Designing a nanobody for a helical site on a DUF2292 protein

A helix uses most of its backbone hydrogen bonds on itself, so a binder must recognize it chiefly through side chains. The largely helical site considered here, on a DUF2292 domain-containing protein from Planctomycetota, mixes alanines and leucines with glutamates, glutamines and arginines. The problem is to cover the greasy groups without stranding the polar ones away from water. Nothing here is measured: structures and binding effects alike are computational predictions.

Target: MKIADQSAIFVPMVTQGTTPTNQHKVTQLREAMAAILLEILQRGFHGTAGIELSVQDGTIQHIRRRVERIER

Starting nanobody: QVQLVESGGGLVQAGDSLTLSCAASGRTSSITVVGWFRQHPGKEREFVASILARSGITYYADSVKGRFTISRDDVKNMVYLQMNSLKPEDTAVYYCAAEARLSGGSDVPLKIYWGQGTQVTVSS

Here is the predicted structure of the unmutated complex.
């Protein structure tokens, strides 16, 4: 299986951005941002929000979102 | 381009369970996130829960974690909010909201559609 796969033998750039793992994680990241924006772009929201990525050797391990509401 | 209709609200006793439904129609394939919000009398709407359209990952407000569950049925284009262990503090109008991609290739889905709201009243 892997010997005949054309994509398996071509590595033109030293980049992890096109690996299957990172492609999946980047998709999840974009979706997480959409969810954060839905949550915080509302009248009456005060606080902070963020996304943290844990990366090991150029590969995204975890995506953690944080939304903190500050009462006024 | 997207229409949302909530149902399932009503009057229940503290400790009861209730399921809210959100029916989506129109350009539903463009939806990226569906969420539930609630509005207490005299207050701004607050986030309750959301579910990502592709991955199905869910998020919850701290006040409802462990009691509420958001889920979806992609075939029926339905999103549900199962509310267990209801408290008088959960009394509010509950709104379904959907965030959708704009046509024309925008990478930022800032168009948000809202339902009409459904009243949930929890008596002690």
């Amino acid at each position: 299986m892997k010997i005949a796969d054309q994509s398996a033998i071509f590595v033109p750039m030293v980049t992890q951005g096109t690996t299957p793992t990172n492609q999946h994680k980047v998709t999840q990241l974009r979706e997480a941002m959409a969810a954060i924006l839905l949550e915080i772009l509302q009248r009456g929201f005060h606080g902070t929000a963020g996304i943290e990525l844990s990366v090991q050797d150029g590969t995204i391990q975890h995506i953690r979102r944080r939304v903190e509401r500050i009462e006024r | 381009q997207v229409q949302l209709v909530e149902s399932g609200g009503g009057l229940v006793q503290a400790g009861d369970s209730l399921t809210l439904s959100c029916a989506a129609s129109g350009r539903t394939s463009s939806i990226t996130v569906v969420g539930w919000f609630r509005q207490h009398p005299g207050k701004e709407r607050e986030f309750v829960a959301s579910i990502l359209a592709r991955s199905g990952i869910t998020y919850y407000a701290d006040s409802v974690k462990g009691r509420f569950t958001i889920s979806r049925d992609d075939v029926k284009n339905m999103v549900y909010l199962q509310m267990n262990s209801l408290k008088p503090e959960d009394t509010a109008v509950y709104y379904c909201a959907a965030e959708a991609r704009l046509s024309g290739g925008s990478d930022v889905p800032l168009k948000i559609y809202w339902g009409q709201g459904t009243q949930v009243t929890v008596s002690s």

Numbering runs sequentially along each chain and follows no antibody scheme. Every swap is made in the binder, on the best design so far, called the template. The starting nanobody has no reliable modelled pose.

We begin with Arg54→Ser/Glu99→Met, for which predicted binding improves. A pose emerges, with Ser54 in CDR2 hydrogen bonding to the target's Glu31 and Met99 in CDR3 lying against its Ala34, Leu37 and Leu38. A hydroxyl suits a carboxylate and methionine suits a nonpolar patch, but their contributions cannot be separated here. This design becomes the template.

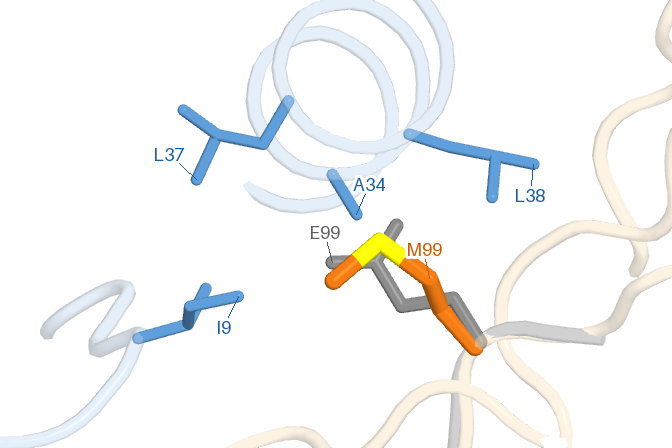
Glu99→Met near target Ala34, Leu37 and Leu38, with the old binder laid onto the new pose; old side chains are gray, new ones orange and target residues blue. Dashes in these pictures mark polar contacts in a single prediction; the discussion ignores those that don't recur across predictions.

If Met99→Glu/Ile112→Gln is made, the binder is expected to bind about equally well. Glu99 gives up the target's Ala34 and Leu37 but keeps Leu38 and hydrogen bonds to its backbone. Gln112, also in CDR3, rests on that leucine as isoleucine did. The new bond may offset lost packing, and methionine appears dispensable in this pairing. The template stays.

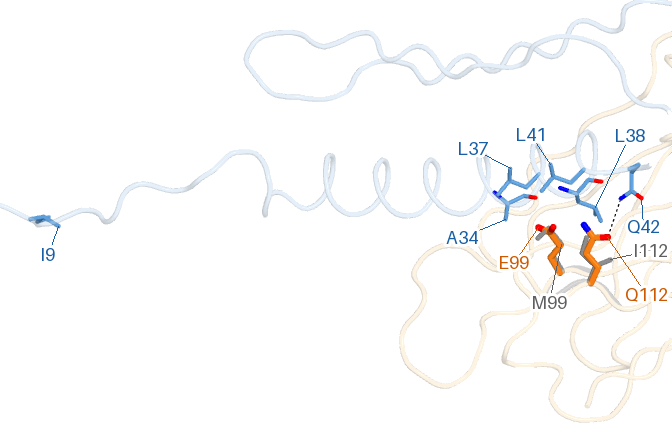
Met99→Glu/Ile112→Gln beside target Ala34, Leu37 and Leu38.

The Leu52→Asn/Ile112→Trp variant looks, in the model, like a worse binder than the template. Leu52 in CDR2 had covered the target's Glu31 and Ala35, and Ile112 its Leu38; now no dependable pose remains. Lost nonpolar surface at 52 or excess bulk at 112 could be responsible.

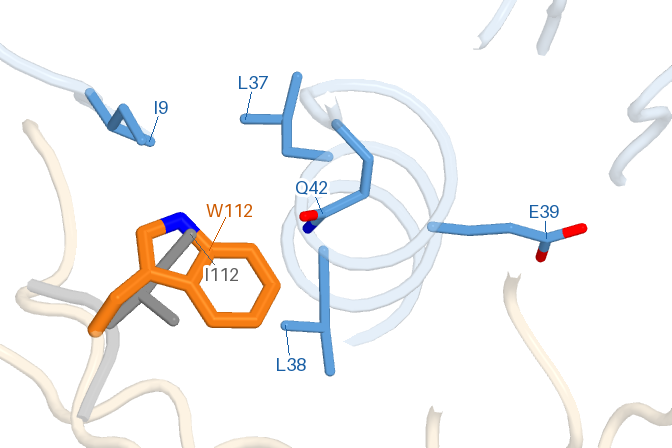
Ile112→Trp laid onto the earlier pose, near target Leu37, Leu38 and Gln42.

The computed outcome for Thr32→Ser is a gain. This CDR1 residue had pressed against the target's Glu31 and Ala34 and now only grazes them, while the binder's Ser55 reaches target Gln28. Removing threonine's branch may let the loops settle differently, though the contacts alone hardly explain the gain. Ser32 joins the template.

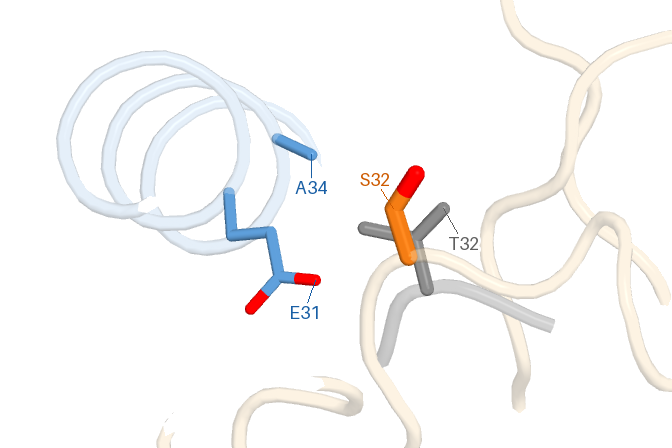
Thr32→Ser beside target Glu31 and Ala34.

Relative to the template, Ala53→Leu is predicted to bind worse. Leucine skims the target's Glu31 just as alanine did. Its CDR2 neighbors rearrange, adding contacts with target Glu31 and Ala35 but releasing Gln28. The larger side chain perhaps disturbs the loop without finding a surface of its own.

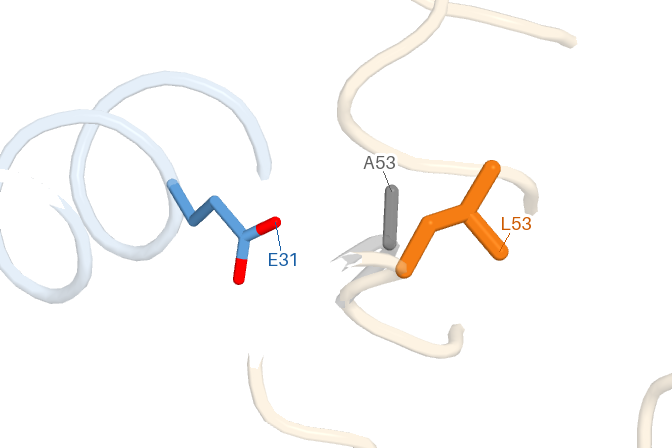
Ala53→Leu beside target Glu31.

Assuming the binder acquires Ser50→Ala/Tyr59→Phe/Ile112→Trp, the modelled complex will be far less stable. In the template, Ser50 brushes the target's Ala35, Tyr59 lies against Ala35 and Arg65, and Ile112 meets Leu38. The variant has no trustworthy pose. Trp112 again falls under suspicion, but the hydroxyls removed from CDR2 could matter too.

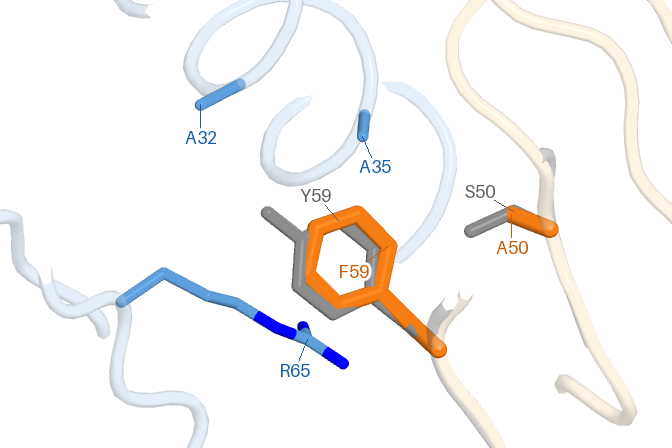
Ser50→Ala/Tyr59→Phe laid onto the earlier pose, near target Ala32, Ala35 and Arg65.

With Ser50→Tyr/Tyr59→Glu, predicted binding deteriorates. Tyr50 packs against the target's Ala35 and hydrogen bonds to Arg65, but Glu59 holds neither of these former partners of Tyr59. The new ring apparently cannot replace the old one, and an acid near an arginine does not guarantee a salt bridge.

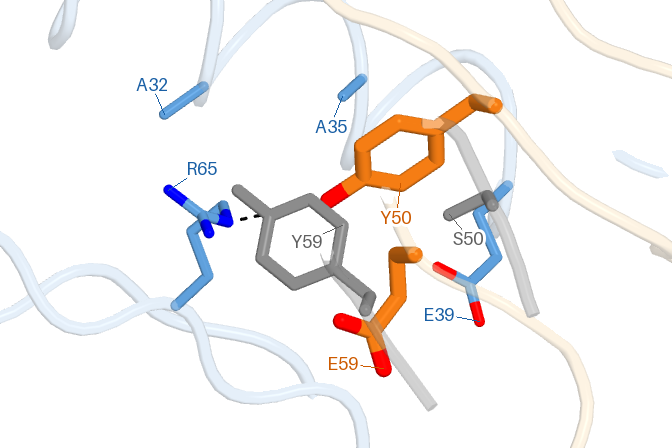
Ser50→Tyr/Tyr59→Glu near target Ala35, Glu39 and Arg65.

If Gly35→Tyr/Tyr59→Asp is made, the binder is expected to bind far worse. No credible pose survives. Gly35 in CDR1 had sat just within reach of the target's Leu38, where a ring may not fit, and aspartate removes the aromatic surface that covered target Ala35 and Arg65. Either could do the damage.

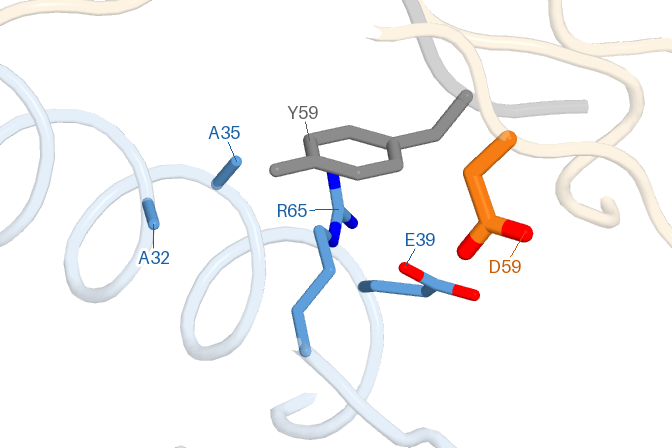
Tyr59→Asp near target Ala35, Glu39 and Arg65.

The Val33→Arg/Leu52→Asp/Ala53→Gly variant is modelled as a far worse binder, and its placement becomes uncertain. Val33 in CDR1 had nestled among the target's Ala34, Ala35 and Leu38, with Leu52 against Glu31 and Ala53 at that residue's fringe. Plausibly, arginine brings charge into a greasy patch, aspartate repels the glutamate and glycine loosens the loop, but none is tested alone.

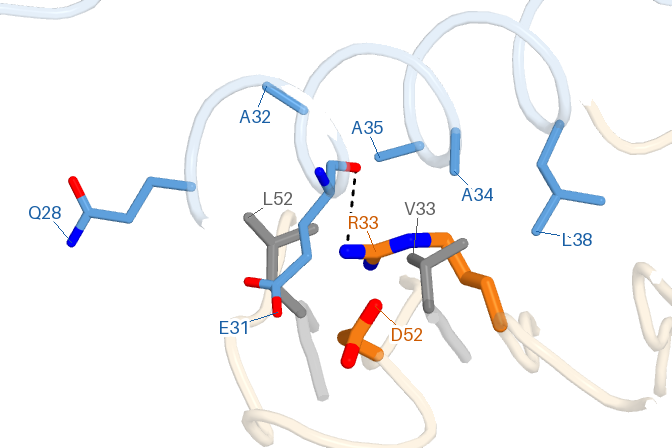
Val33→Arg/Leu52→Asp near target Glu31, Ala34, Ala35 and Leu38.

The predicted outcome for Leu110→Phe is a wash. Leucine at this CDR3 position had no lasting hold on the target, whereas phenylalanine reaches its Leu37. Meanwhile the binder's Ile57 takes over target Gln28 from Ser55. An added nonpolar contact need not pay, and the template keeps leucine.

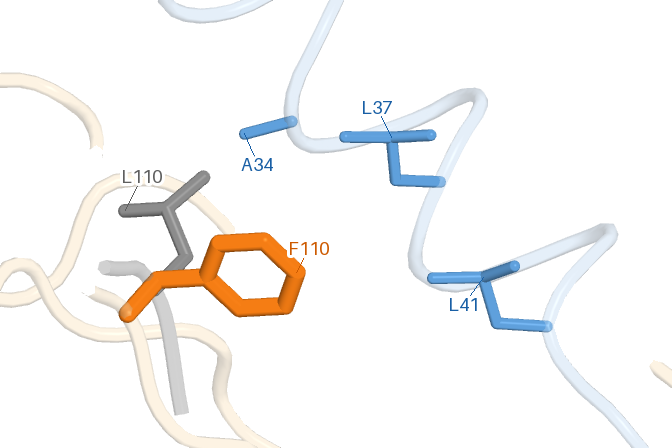
Leu110→Phe near target Ala34, Leu37 and Leu41.

Relative to the template, Ile112→Arg probably binds about the same, according to the model. Arginine's aliphatic stem preserves the packing on the target's Leu38, and the residue adds a hydrogen bond to the backbone of Leu41. However, the binder's Met99 loses target Leu37 and its Trp114 loses Gln42. These changes may cancel, and Ile112 stays.

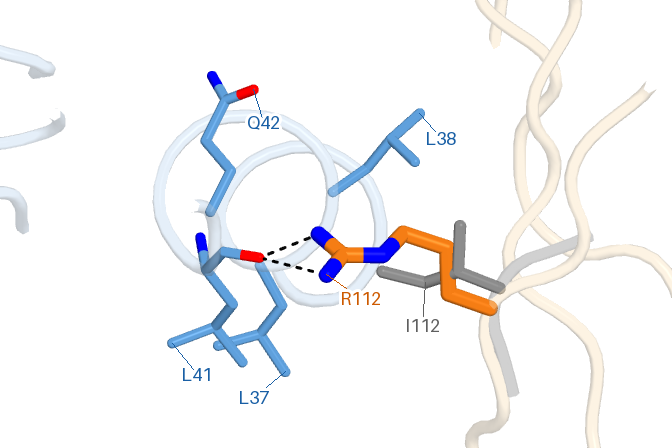
Ile112→Arg near target Leu38, Leu41 and Gln42.

Assuming the binder acquires Val33→Leu/Ser55→Gly, the computed complex will be less stable. Leu33 keeps the target's Ala34 and Ala35 but loses Leu38, and Gly55 scarcely reaches Gln28, which serine had contacted. The binder also lets go of target Leu37 at Met99 and Gln42 at Trp114. Leucine may fit less snugly than valine, or glycine may make CDR2 too flexible.

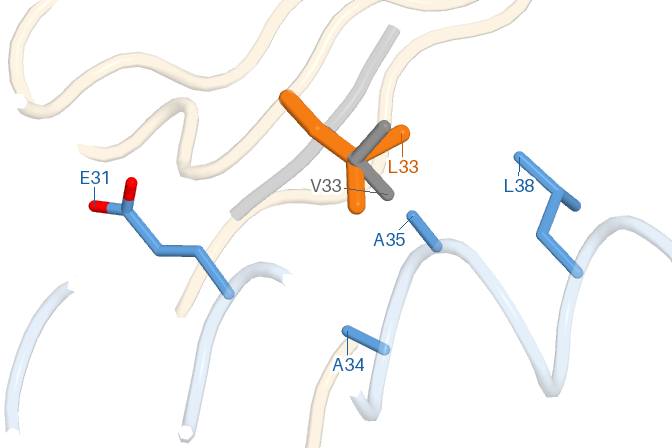
Val33→Leu near target Ala34, Ala35 and Leu38.

For Ser55→Ala, predicted binding improves. Serine had leaned on the target's Gln28, whereas alanine hydrogen bonds through its backbone to Glu31. The binder's Ser32, Leu52 and Ile57 gain packing on target Glu31, Ala32 and Gln28, respectively. Since a methyl group cannot hydrogen bond, the benefit likely comes from how the loop sits. Ala55 enters the template.

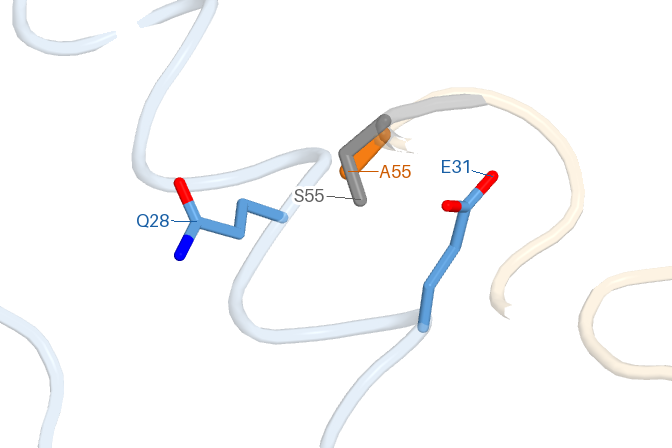
Ser55→Ala beside target Gln28 and Glu31.

If Ala53→Thr/Ser54→Tyr/Ile57→Ala is made, the binder is expected to bind worse. Thr53 gains a backbone hydrogen bond to the target's Glu31. Tyr54 spreads over target Thr27, Gln28 and Glu31 and bonds to His24; it keeps the backbone bond to Glu31 but loses the one from serine's hydroxyl. Ala57 falls short of target Gln28, and the binder's Tyr59 slips off Ala35. The wider reach apparently fails to repay these losses.

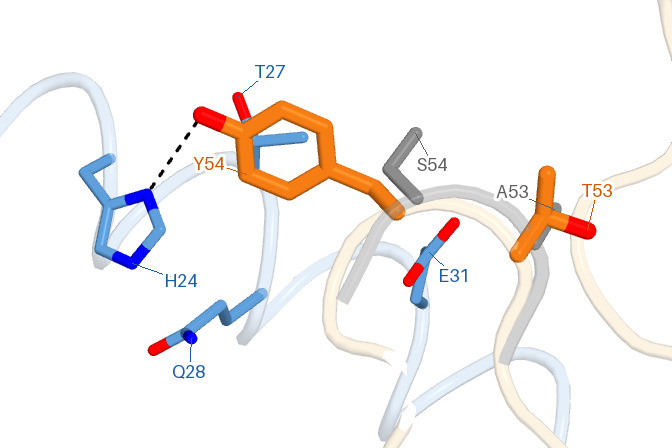
Ala53→Thr/Ser54→Tyr near target His24, Thr27, Gln28 and Glu31.

The Ile112→Pro variant looks, by prediction, like neither a better nor a worse binder. Proline only brushes the target's Leu38, and the binder's Val33 loses that leucine too. In possible compensation, the binder's Ala97 picks it up and its Phe37 meets target Glu39. Close packing from position 112 thus seems optional. The template is unchanged.

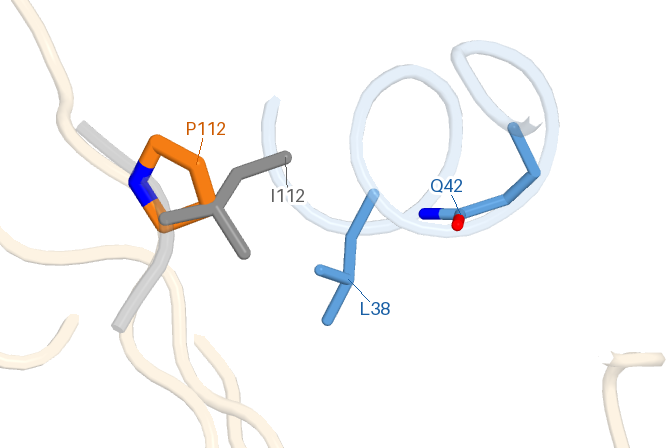
Ile112→Pro near target Leu38 and Gln42.

The computed outcome for Ser32→Tyr/Ser103→Gly/Val108→Asp is a gain. Tyr32 covers the target's Ala34 as well as Glu31, which serine already met. Positions 103 and 108 in CDR3 have no steady contact before or after. The ring is the visible change, but indirect effects of the other swaps cannot be excluded. Small size is evidently no requirement at 32, and all three swaps are kept.

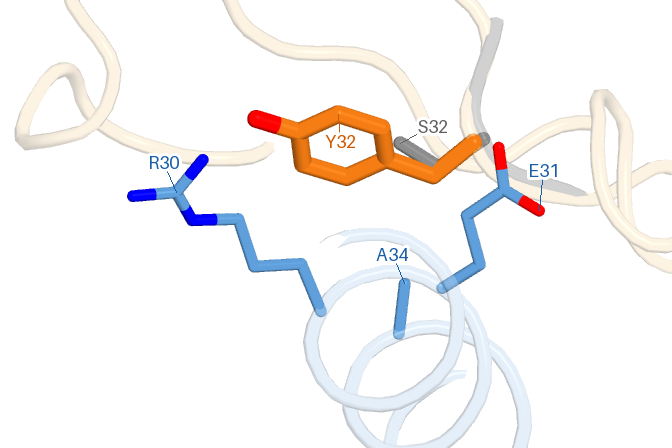
Ser32→Tyr near target Arg30, Glu31 and Ala34.

This last design is the best overall. It carries Tyr32, Ser54, Ala55, Met99, Gly103 and Asp108 as changes from the start and is predicted to bind far better, although confidence in its interface is only moderate.

Final nanobody: QVQLVESGGGLVQAGDSLTLSCAASGRTSSIYVVGWFRQHPGKEREFVASILASAGITYYADSVKGRFTISRDDVKNMVYLQMNSLKPEDTAVYYCAAMARLGGGSDDPLKIYWGQGTQVTVSS

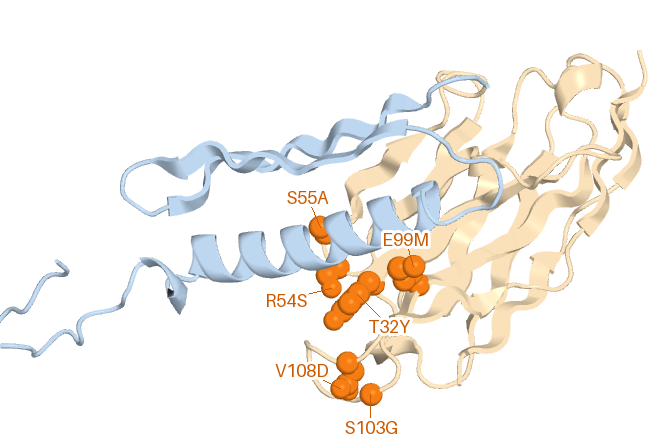
The whole final complex, with the target pale blue, the binder pale orange and side chains that differ from the start as orange spheres.

The predictions favor a binder that satisfies the target's Glu31 and covers the nonpolar patch of Ala34, Ala35, Leu37 and Leu38. The glutamate is held by the binder's Ser54 hydroxyl and the backbone of Ala53, Ser54 and Ala55, so small side chains suit this turn, flanked by nonpolar Leu52 and Ile57. The patch is covered by compact Val33, flexible Met99 and aromatic Tyr32 and Tyr59, the last extending to target Arg65. Framework residues Phe37, Glu44, Phe47 and Trp114 continue the interface across the target's Leu38, Glu39, Gln42 and Arg43.

There is latitude at binder positions 110 and 112, and glutamate can serve at 99 alongside Gln112. Leucine at 53 is disfavored on its own. With less certainty, because these swaps come only in combinations, the predictions argue against replacing Tyr59, enlarging Val33, Gly35 or Ser54, making Leu52 polar, and placing tryptophan at 112. Throughout, a well-seated loop appears to be worth more than an extra contact.